Scientist: A phenylalanine sits on a strand of our target, a KTSC domain-containing protein from Alphaproteobacteria, surrounded by a nanobody's hydrophobic side chains. Both chains are numbered sequentially, without antibody numbering.

Target: MEARIDTKEKWRNTMDRYPVTSSNLAEVGYDPELETLEVQFKSGGVYQYFNVTAVMYERLMSADSLGRYFNKEIKGHYPEAKL

Starting nanobody: QVQLVESGGGPVEAGGSLRLSCAASGRTSDIYLMAWFRQAPGKEREFLSVLKWSTGKSSIADSVKGRFTMSRDPAKITVYLQMNGLKPEDTAVYYCAALRSSRLGSGSVGEDSFDWGQGTQVTVSS

Co-folded model of the target and the binder:
Amino acid sequence: MEARIDTKEKWRNTMDRYPVTSSNLAEVGYDPELETLEVQFKSGGVYQYFNVTAVMYERLMSADSLGRYFNKEIKGHYPEAKL
Amino acid sequence: QVQLVESGGGPVEAGGSLRLSCAASGRTSDIYLMAWFRQAPGKEREFLSVLKWSTGKSSIADSVKGRFTMSRDPAKITVYLQMNGLKPEDTAVYYCAALRSSRLGSGSVGEDSFDWGQGTQVTVSS
């Protein structure tokens, strides 16, 4: 049975996150129009990183280790805000 | 430099609504993002919302989704934070912030990349 999901009201003003396999990242979300990456860390913090292009996001999600790639290429390289 | 002036704060009863405004002036031609933050006494500053200036697309933090919305008036170079269903835990100083595109290529990182307003106090009584 398909559950009815009312997704219309969640869409425009929230960013969905999805679990990832990583030693230090729990969930990752991305909005290509805002060029904004949102990361929940296993330590509990949630951050947004701005000016992250879709290409950079694809590289992150394709990396052998998301955590290492994030720490090397994204963390400390982009404007950010803690949620 | 971009100057940001917040307004619209004040006391409000729980369950009530307020609309905050933030007018930008000065070097506004390269604004990339506008954002709202808040800081309650004794707590770290908390990100609430970001809006991409070129499109008006916004995103809101999970902690206030369904209650707060961000919008803009490009003719007035102004952003708004509409706050509904206010609770005592929403009591804070609310800050507007701007990120200019010229800051993106200069090695600017973190929240130091933003220009900040002076803040406006919101006090929600029970």
């Amino acid at each position: 049975m398909e559950a009815r999901i009312d997704t219309k009201e969640k869409w425009r003003n929230t960013m969905d996150r999805y679990p990832v396999t990583s030693s230090n990242l729990a969930e990752v979300g991305y909005d290509p129009e805002l060029e904004t990456l949102e990361v929940q860390f296993k330590s509990g913090g949630v951050y947004q990183y701005f000016n992250v292009t879709a290409v950079m996001y694809e590289r992150l999600m394709s990396a052998d280790s998301l955590g290492r790639y994030f720490n090397k290429e994204i963390k400390g390289h982009y404007p950010e805000a803690k949620l | 430099q971009v100057q940001l002036v917040e307004s619209g704060g004040g006391p409000v009863e729980a369950g009530g609504s307020l609309r905050l405004s933030c007018a930008a002036s000065g070097r506004t031609s390269d604004i990339y993002l506008m954002a709202w933050f808040r800081q309650a006494p004794g707590k770290e500053r908390e990100f609430l919302s970001v809006l991409k200036w070129s499109t008006g697309k916004s995103s809101i933090a999970d902690s206030v989704k369904g209650r707060f919305t961000m919008s803009r008036d490009p003719a007035k170079i102004t952003v708004y934070l509409q706050m509904n269903g206010l609770k005592p835990e929403d009591t804070a100083v609310y800050y507007c912030a701007a990120l200019r595109s010229s800051r993106l290529g200069s090695g600017s990182v973190g929240e130091d990349s933003f220009d900040w307003g002076q803040g406006t106090q919101v006090t929600v009584s029970s």

Colleague: That is target F50, met by binder L33, F47, V50 and F114. All structures and outcomes here are computed, with no experimental test behind them.

Scientist: The first trial combines K57->G and S58->N in CDR2 with F114->L in CDR3. Binder K57 forms salt bridges with target D31 and E33, S58 grazes target N13 and L34, and F114 meets F50. What happens?

Colleague: Predicted affinity is lower, and no reliable binding arrangement emerges. Losing both charge pairing and an aromatic ring may be responsible. The starting design remains the parent, the best so far.

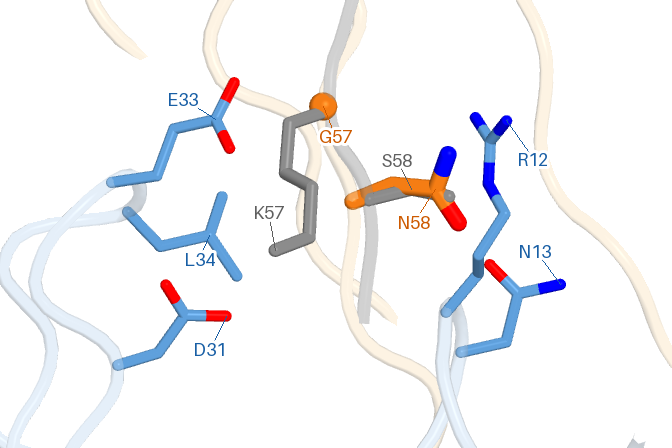
K57->G and S58->N overlaid on the parent's pose, with old side chains gray, new ones orange, and target residues, including N13, D31 and E33, blue. Dashes in these pictures mark polar contacts in a single prediction; the text goes by what most predictions agree on, which may be fewer bonds.

Scientist: What about Y32->F with S58->R? In CDR1, Y32 hydrogen-bonds to target E35 and rests against N51.

Colleague: The pair is predicted to bind worse, with its placement uncertain. Phenylalanine lacks the hydroxyl that reaches E35, a plausible cost, though the arginine could also contribute.

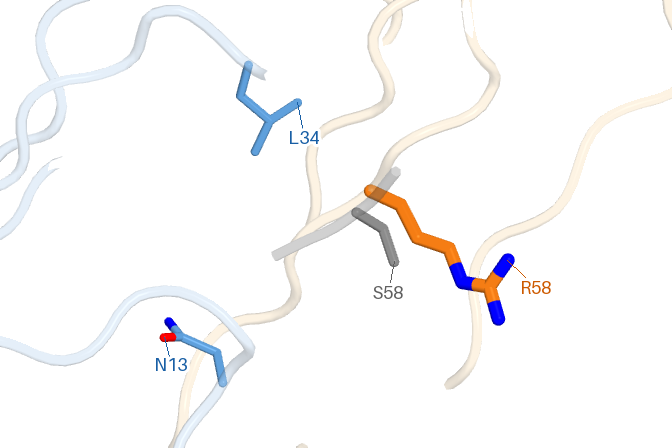
S58->R beside target N13 and L34.

Scientist: In CDR3, S108 skims target P79, V109 lies against G76 and H77, and E111 touches A81. How do S108->I, V109->Y and E111->W fare?

Colleague: They are expected to reduce affinity. New contacts cannot be assigned, but the larger side chains may crowd this stretch.

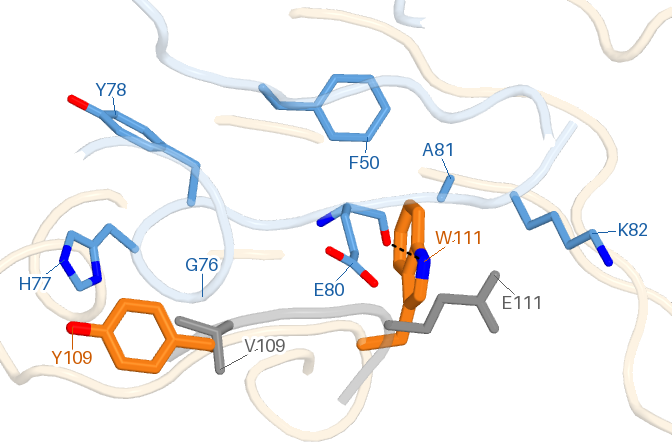
V109->Y and E111->W near target G76, H77 and A81.

Scientist: And V109->Q with E111->L, facing the same target G76, H77 and A81?

Colleague: That is a poorer predicted binder. Without a dependable pose, the contacts offer no explanation.

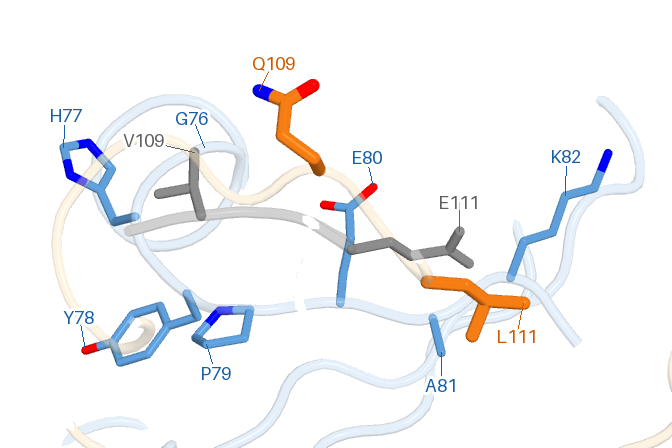
V109->Q and E111->L along target G76, H77 and A81.

Scientist: Next come K57->R, G105->E and V109->S. K57 pairs with the target's acids, V109 meets its G76 loop, and G105 in CDR3 has no stable partner.

Colleague: Predicted affinity is much higher, and this becomes the parent. Binder S109 hydrogen-bonds to the G76 backbone and fits against target H77 and Y78. R57 keeps the D31 salt bridge despite approaching the target's positive R12, while E105 makes no lasting contact. A small hydrogen-bond donor probably suits that loop, although no replacement is isolated.

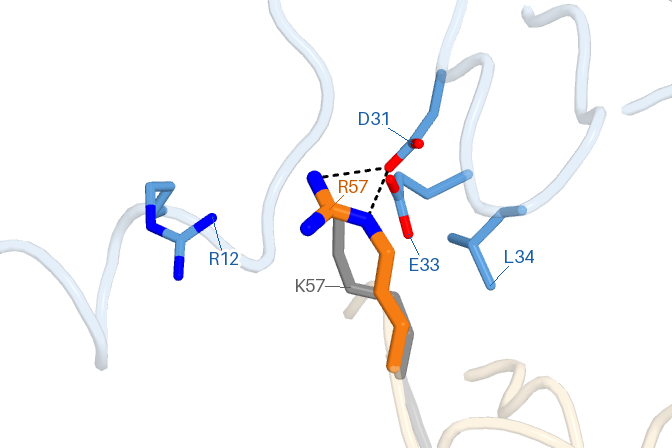
K57->R among target R12, D31, E33 and L34.

Scientist: From that parent, what do L99->Y and S109->N do? L99 in CDR3 leans on target P79, and S109 has its new hydrogen bond.

Colleague: They are computed to be strongly unfavorable, leaving no trustworthy pose. Both add bulk, perhaps more than fits beside this loop.

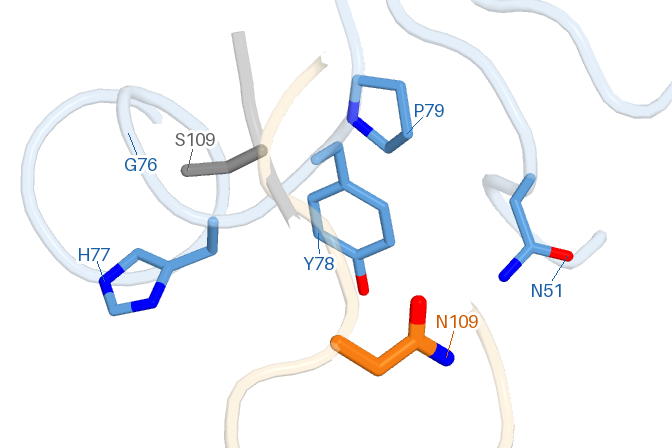
S109->N overlaid on the parent's pose near target G76, H77 and Y78.

Scientist: Consider S58->W with S101->R. Binder S58 now hydrogen-bonds to target N13, while S101 in CDR3 touches nothing consistently.

Colleague: This pair is expected to enhance affinity, and both replacements enter the parent. W58 lies against N13, and R101 finds no steady partner. Binder I60 loses its packing on N13, and binder D62 loses both a salt bridge to target R17 and its proximity to the like-charged E38. The broad indole surface may help, but its share is uncertain.

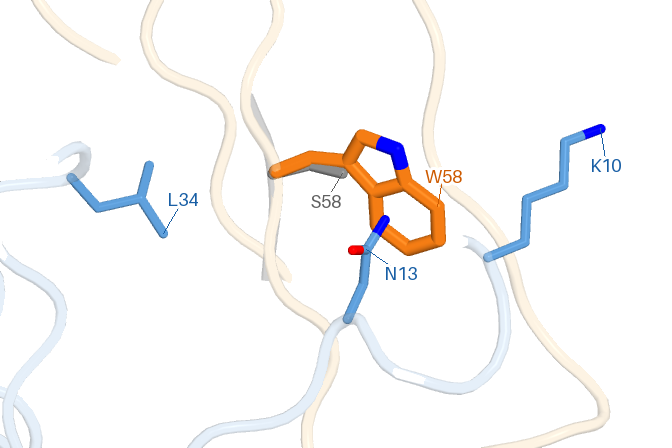
S58->W near target K10, N13 and L34.

Scientist: What of S59->H and F114->Y? S59 in CDR2 lightly brushes target N13, T14, M15, L34 and Q48, and F114 sits on F50.

Colleague: The variant is predicted to bind far worse and cannot be placed reliably. Histidine may overfill an enclosed spot, or the tyrosine hydroxyl may be hard to bury beside F50.

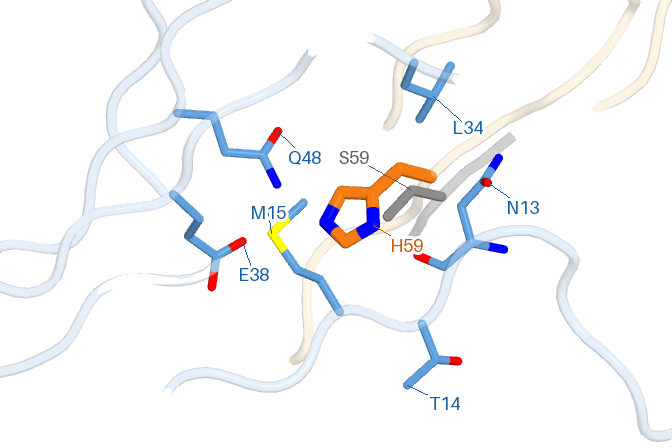
S59->H amid target N13, M15, L34 and Q48.

Scientist: Another trial has R57->G, L104->I and E111->P. In this parent, R57 bridges to target D31 and E33, L104 in CDR3 touches N51 and P79, and E111 touches E80.

Colleague: Predicted affinity is lower. G57 only grazes target L34, I104 keeps N51 but loses P79, and P111 still meets E80. The missing salt bridges and reduced packing are likely causes.

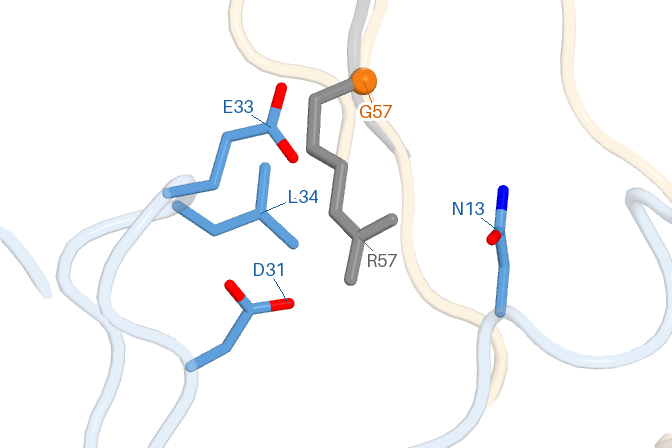
R57->G opposite target D31, E33 and L34.

Scientist: How about S59->H, L99->F and S109->L? S59 has those glancing contacts, L99 meets target P79, and S109 bonds to G76.

Colleague: This is a much poorer predicted binder, with no settled orientation. Leucine cannot supply serine's side-chain hydrogen bond, and either new ring might add crowding.

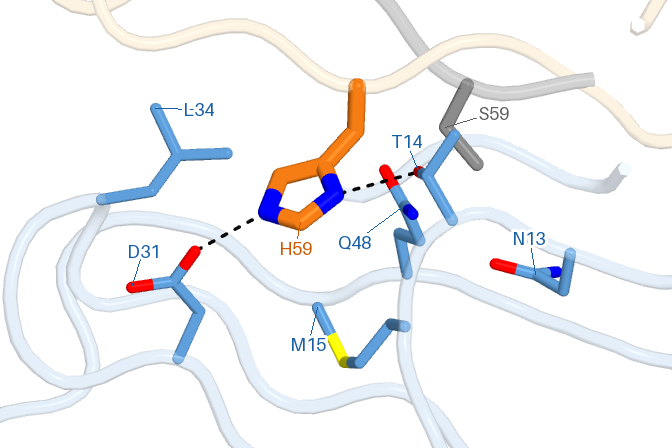
S59->H near target T14, M15, L34 and Q48.

Scientist: And L33->Q, E111->F and S113->I? The original side chains rest on target F50, E80 and P79, respectively.

Colleague: Together they are expected to reduce affinity sharply. The geometry is unresolved, but a polar amide in the hydrophobic cluster around F50 is one suspect, and added CDR3 bulk is another.

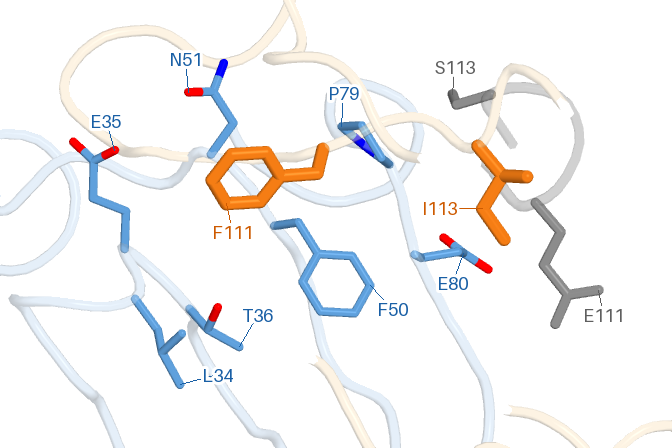
E111->F and S113->I overlaid on the parent's pose near target F50, P79 and E80.

Scientist: Within CDR2, take K52->N, R57->H and W58->Y. K52 pairs with target E35 and bonds to the E33 backbone, R57 pairs with D31 and E33, and W58 covers N13.

Colleague: The combination is computed to be unfavorable. N52 keeps the backbone bond, H57 hydrogen-bonds to D31, and Y58 to N13. The salt bridges from 52 and 57 disappear, although binder D62 regains target R17. This acidic patch seems to prefer positive charges to neutral hydrogen bonds.

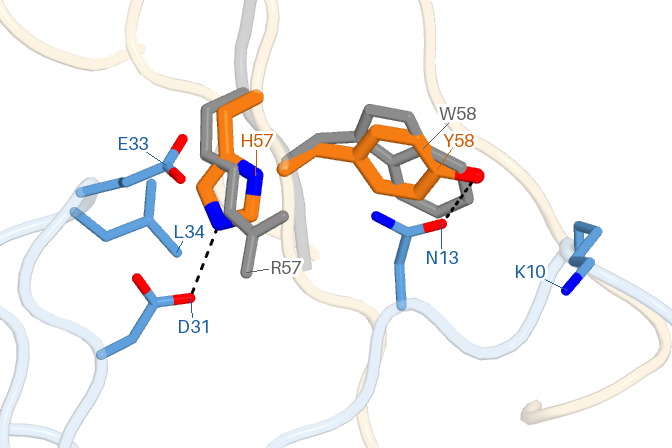
R57->H and W58->Y beside target N13, D31 and E33.

Scientist: What follows from S109->T, G110->L and F114->V? S109 bonds to target G76, G110 makes backbone hydrogen bonds with Y78 and E80, and F114 contacts F50.

Colleague: Predicted affinity is far lower. The nanobody shifts: T109 merely brushes E80, V114 leaves F50, and L110 meets F50 and A81, keeping the E80 bond but losing Y78. Binder W58 and S59 gain contacts, but Y32, F37 and E44 lose target E35, A81 and K82, respectively. Disturbing CDR3 apparently unsettles distant contacts too.

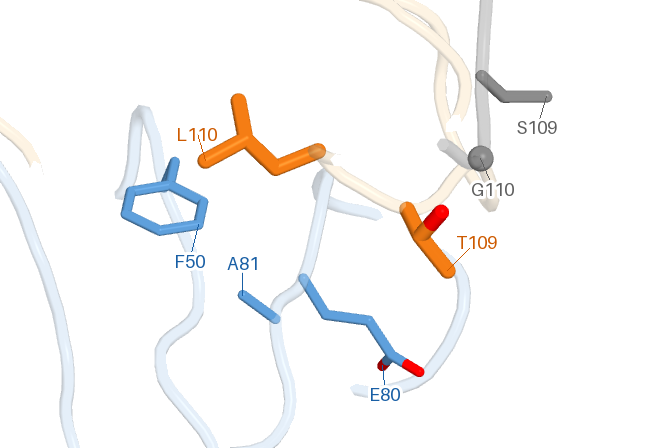
G110->L and S109->T near target F50, E80 and A81, with the parent overlaid on the new pose.

Scientist: Suppose W58->S, at target N13, accompanies L104->Y, at target N51 and P79?

Colleague: That design is predicted to bind much worse, and no convincing complex forms. Lost tryptophan packing or an oversized tyrosine could each contribute.

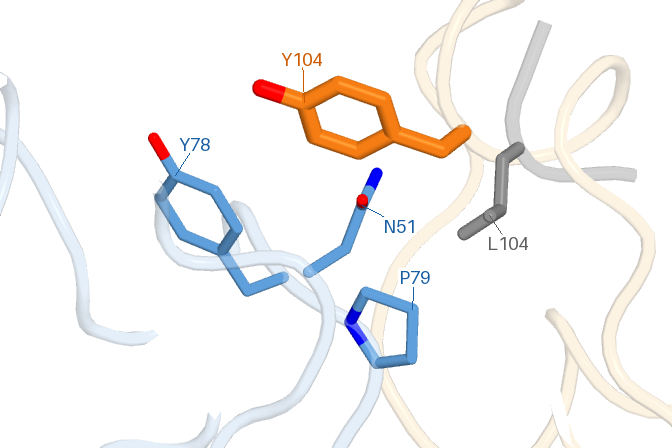
L104->Y beside target N51, Y78 and P79.

Scientist: What about Y32->L with G110->M? Y32 bonds to target E35, and G110 to the Y78 and E80 backbone.

Colleague: It is a far poorer predicted binder. L32 scarcely reaches target N51. M110 presses against Y78 and P79 without the backbone bonds, and binder S109 loses its loop contacts. A side chain at 110 may obstruct backbone pairing, compounding the loss at E35.

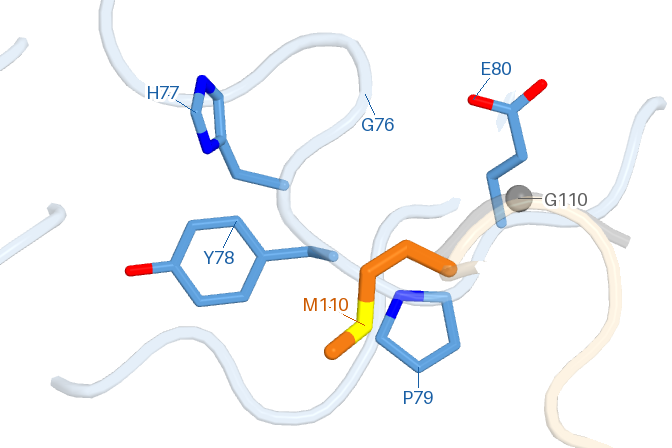
G110->M near target Y78, P79 and E80.

Scientist: And L104->R with G110->S? L104 lies against target N51 and P79, and G110 provides that backbone pairing.

Colleague: These replacements are expected to reduce affinity greatly, and the pose is indeterminate. Even serine may be too large at 110, though arginine could also spoil the packing on P79.

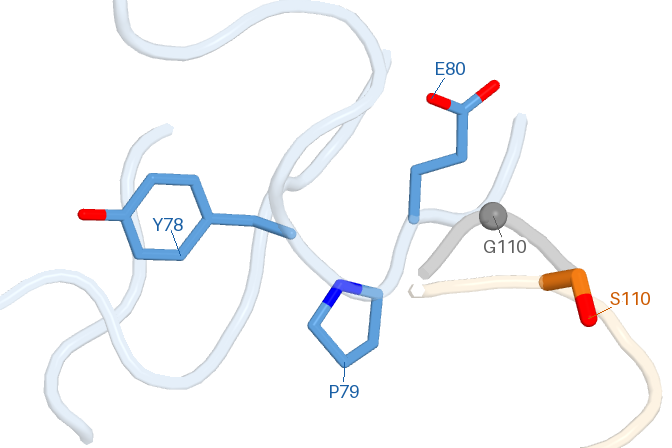
G110->S overlaid on the parent's pose beside target Y78, P79 and E80.

Scientist: Which design comes out best overall?

Colleague: The parent carrying K57->R, S58->W, S101->R, G105->E and V109->S. Its predicted affinity is much higher than the starting design's, and its interface is modelled with moderate confidence.

Its sequence is: QVQLVESGGGPVEAGGSLRLSCAASGRTSDIYLMAWFRQAPGKEREFLSVLKWSTGRWSIADSVKGRFTMSRDPAKITVYLQMNGLKPEDTAVYYCAALRRSRLESGSSGEDSFDWGQGTQVTVSS

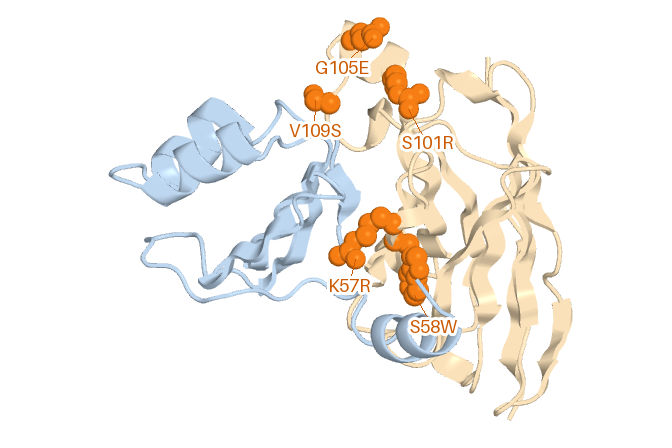
The final complex, with the target pale blue, the binder pale orange, and side chains that differ from the start as orange spheres.

Scientist: So what does this target want from a binder?

Colleague: The predictions favor hydrophobic side chains at binder 33, 47, 50 and 114 around target F50. They favor positive charges at binder 52 and 57 for target E35, D31 and E33, with binder Y32 also bonding to E35 and W58 against target N13. Framework residues E44 and F47, never varied, hold target K82.

Along target G76 to E80, the favored CDR3 has leucines at 99 and 104, a small hydrogen-bonding serine at 109, and glycine at 110 for backbone pairing. Because the replacements come in groups, each preference is an inference. The predictions argue against adding bulk along that stretch, putting histidine at binder 59, removing CDR2's positive charges, or disturbing the cluster around target F50.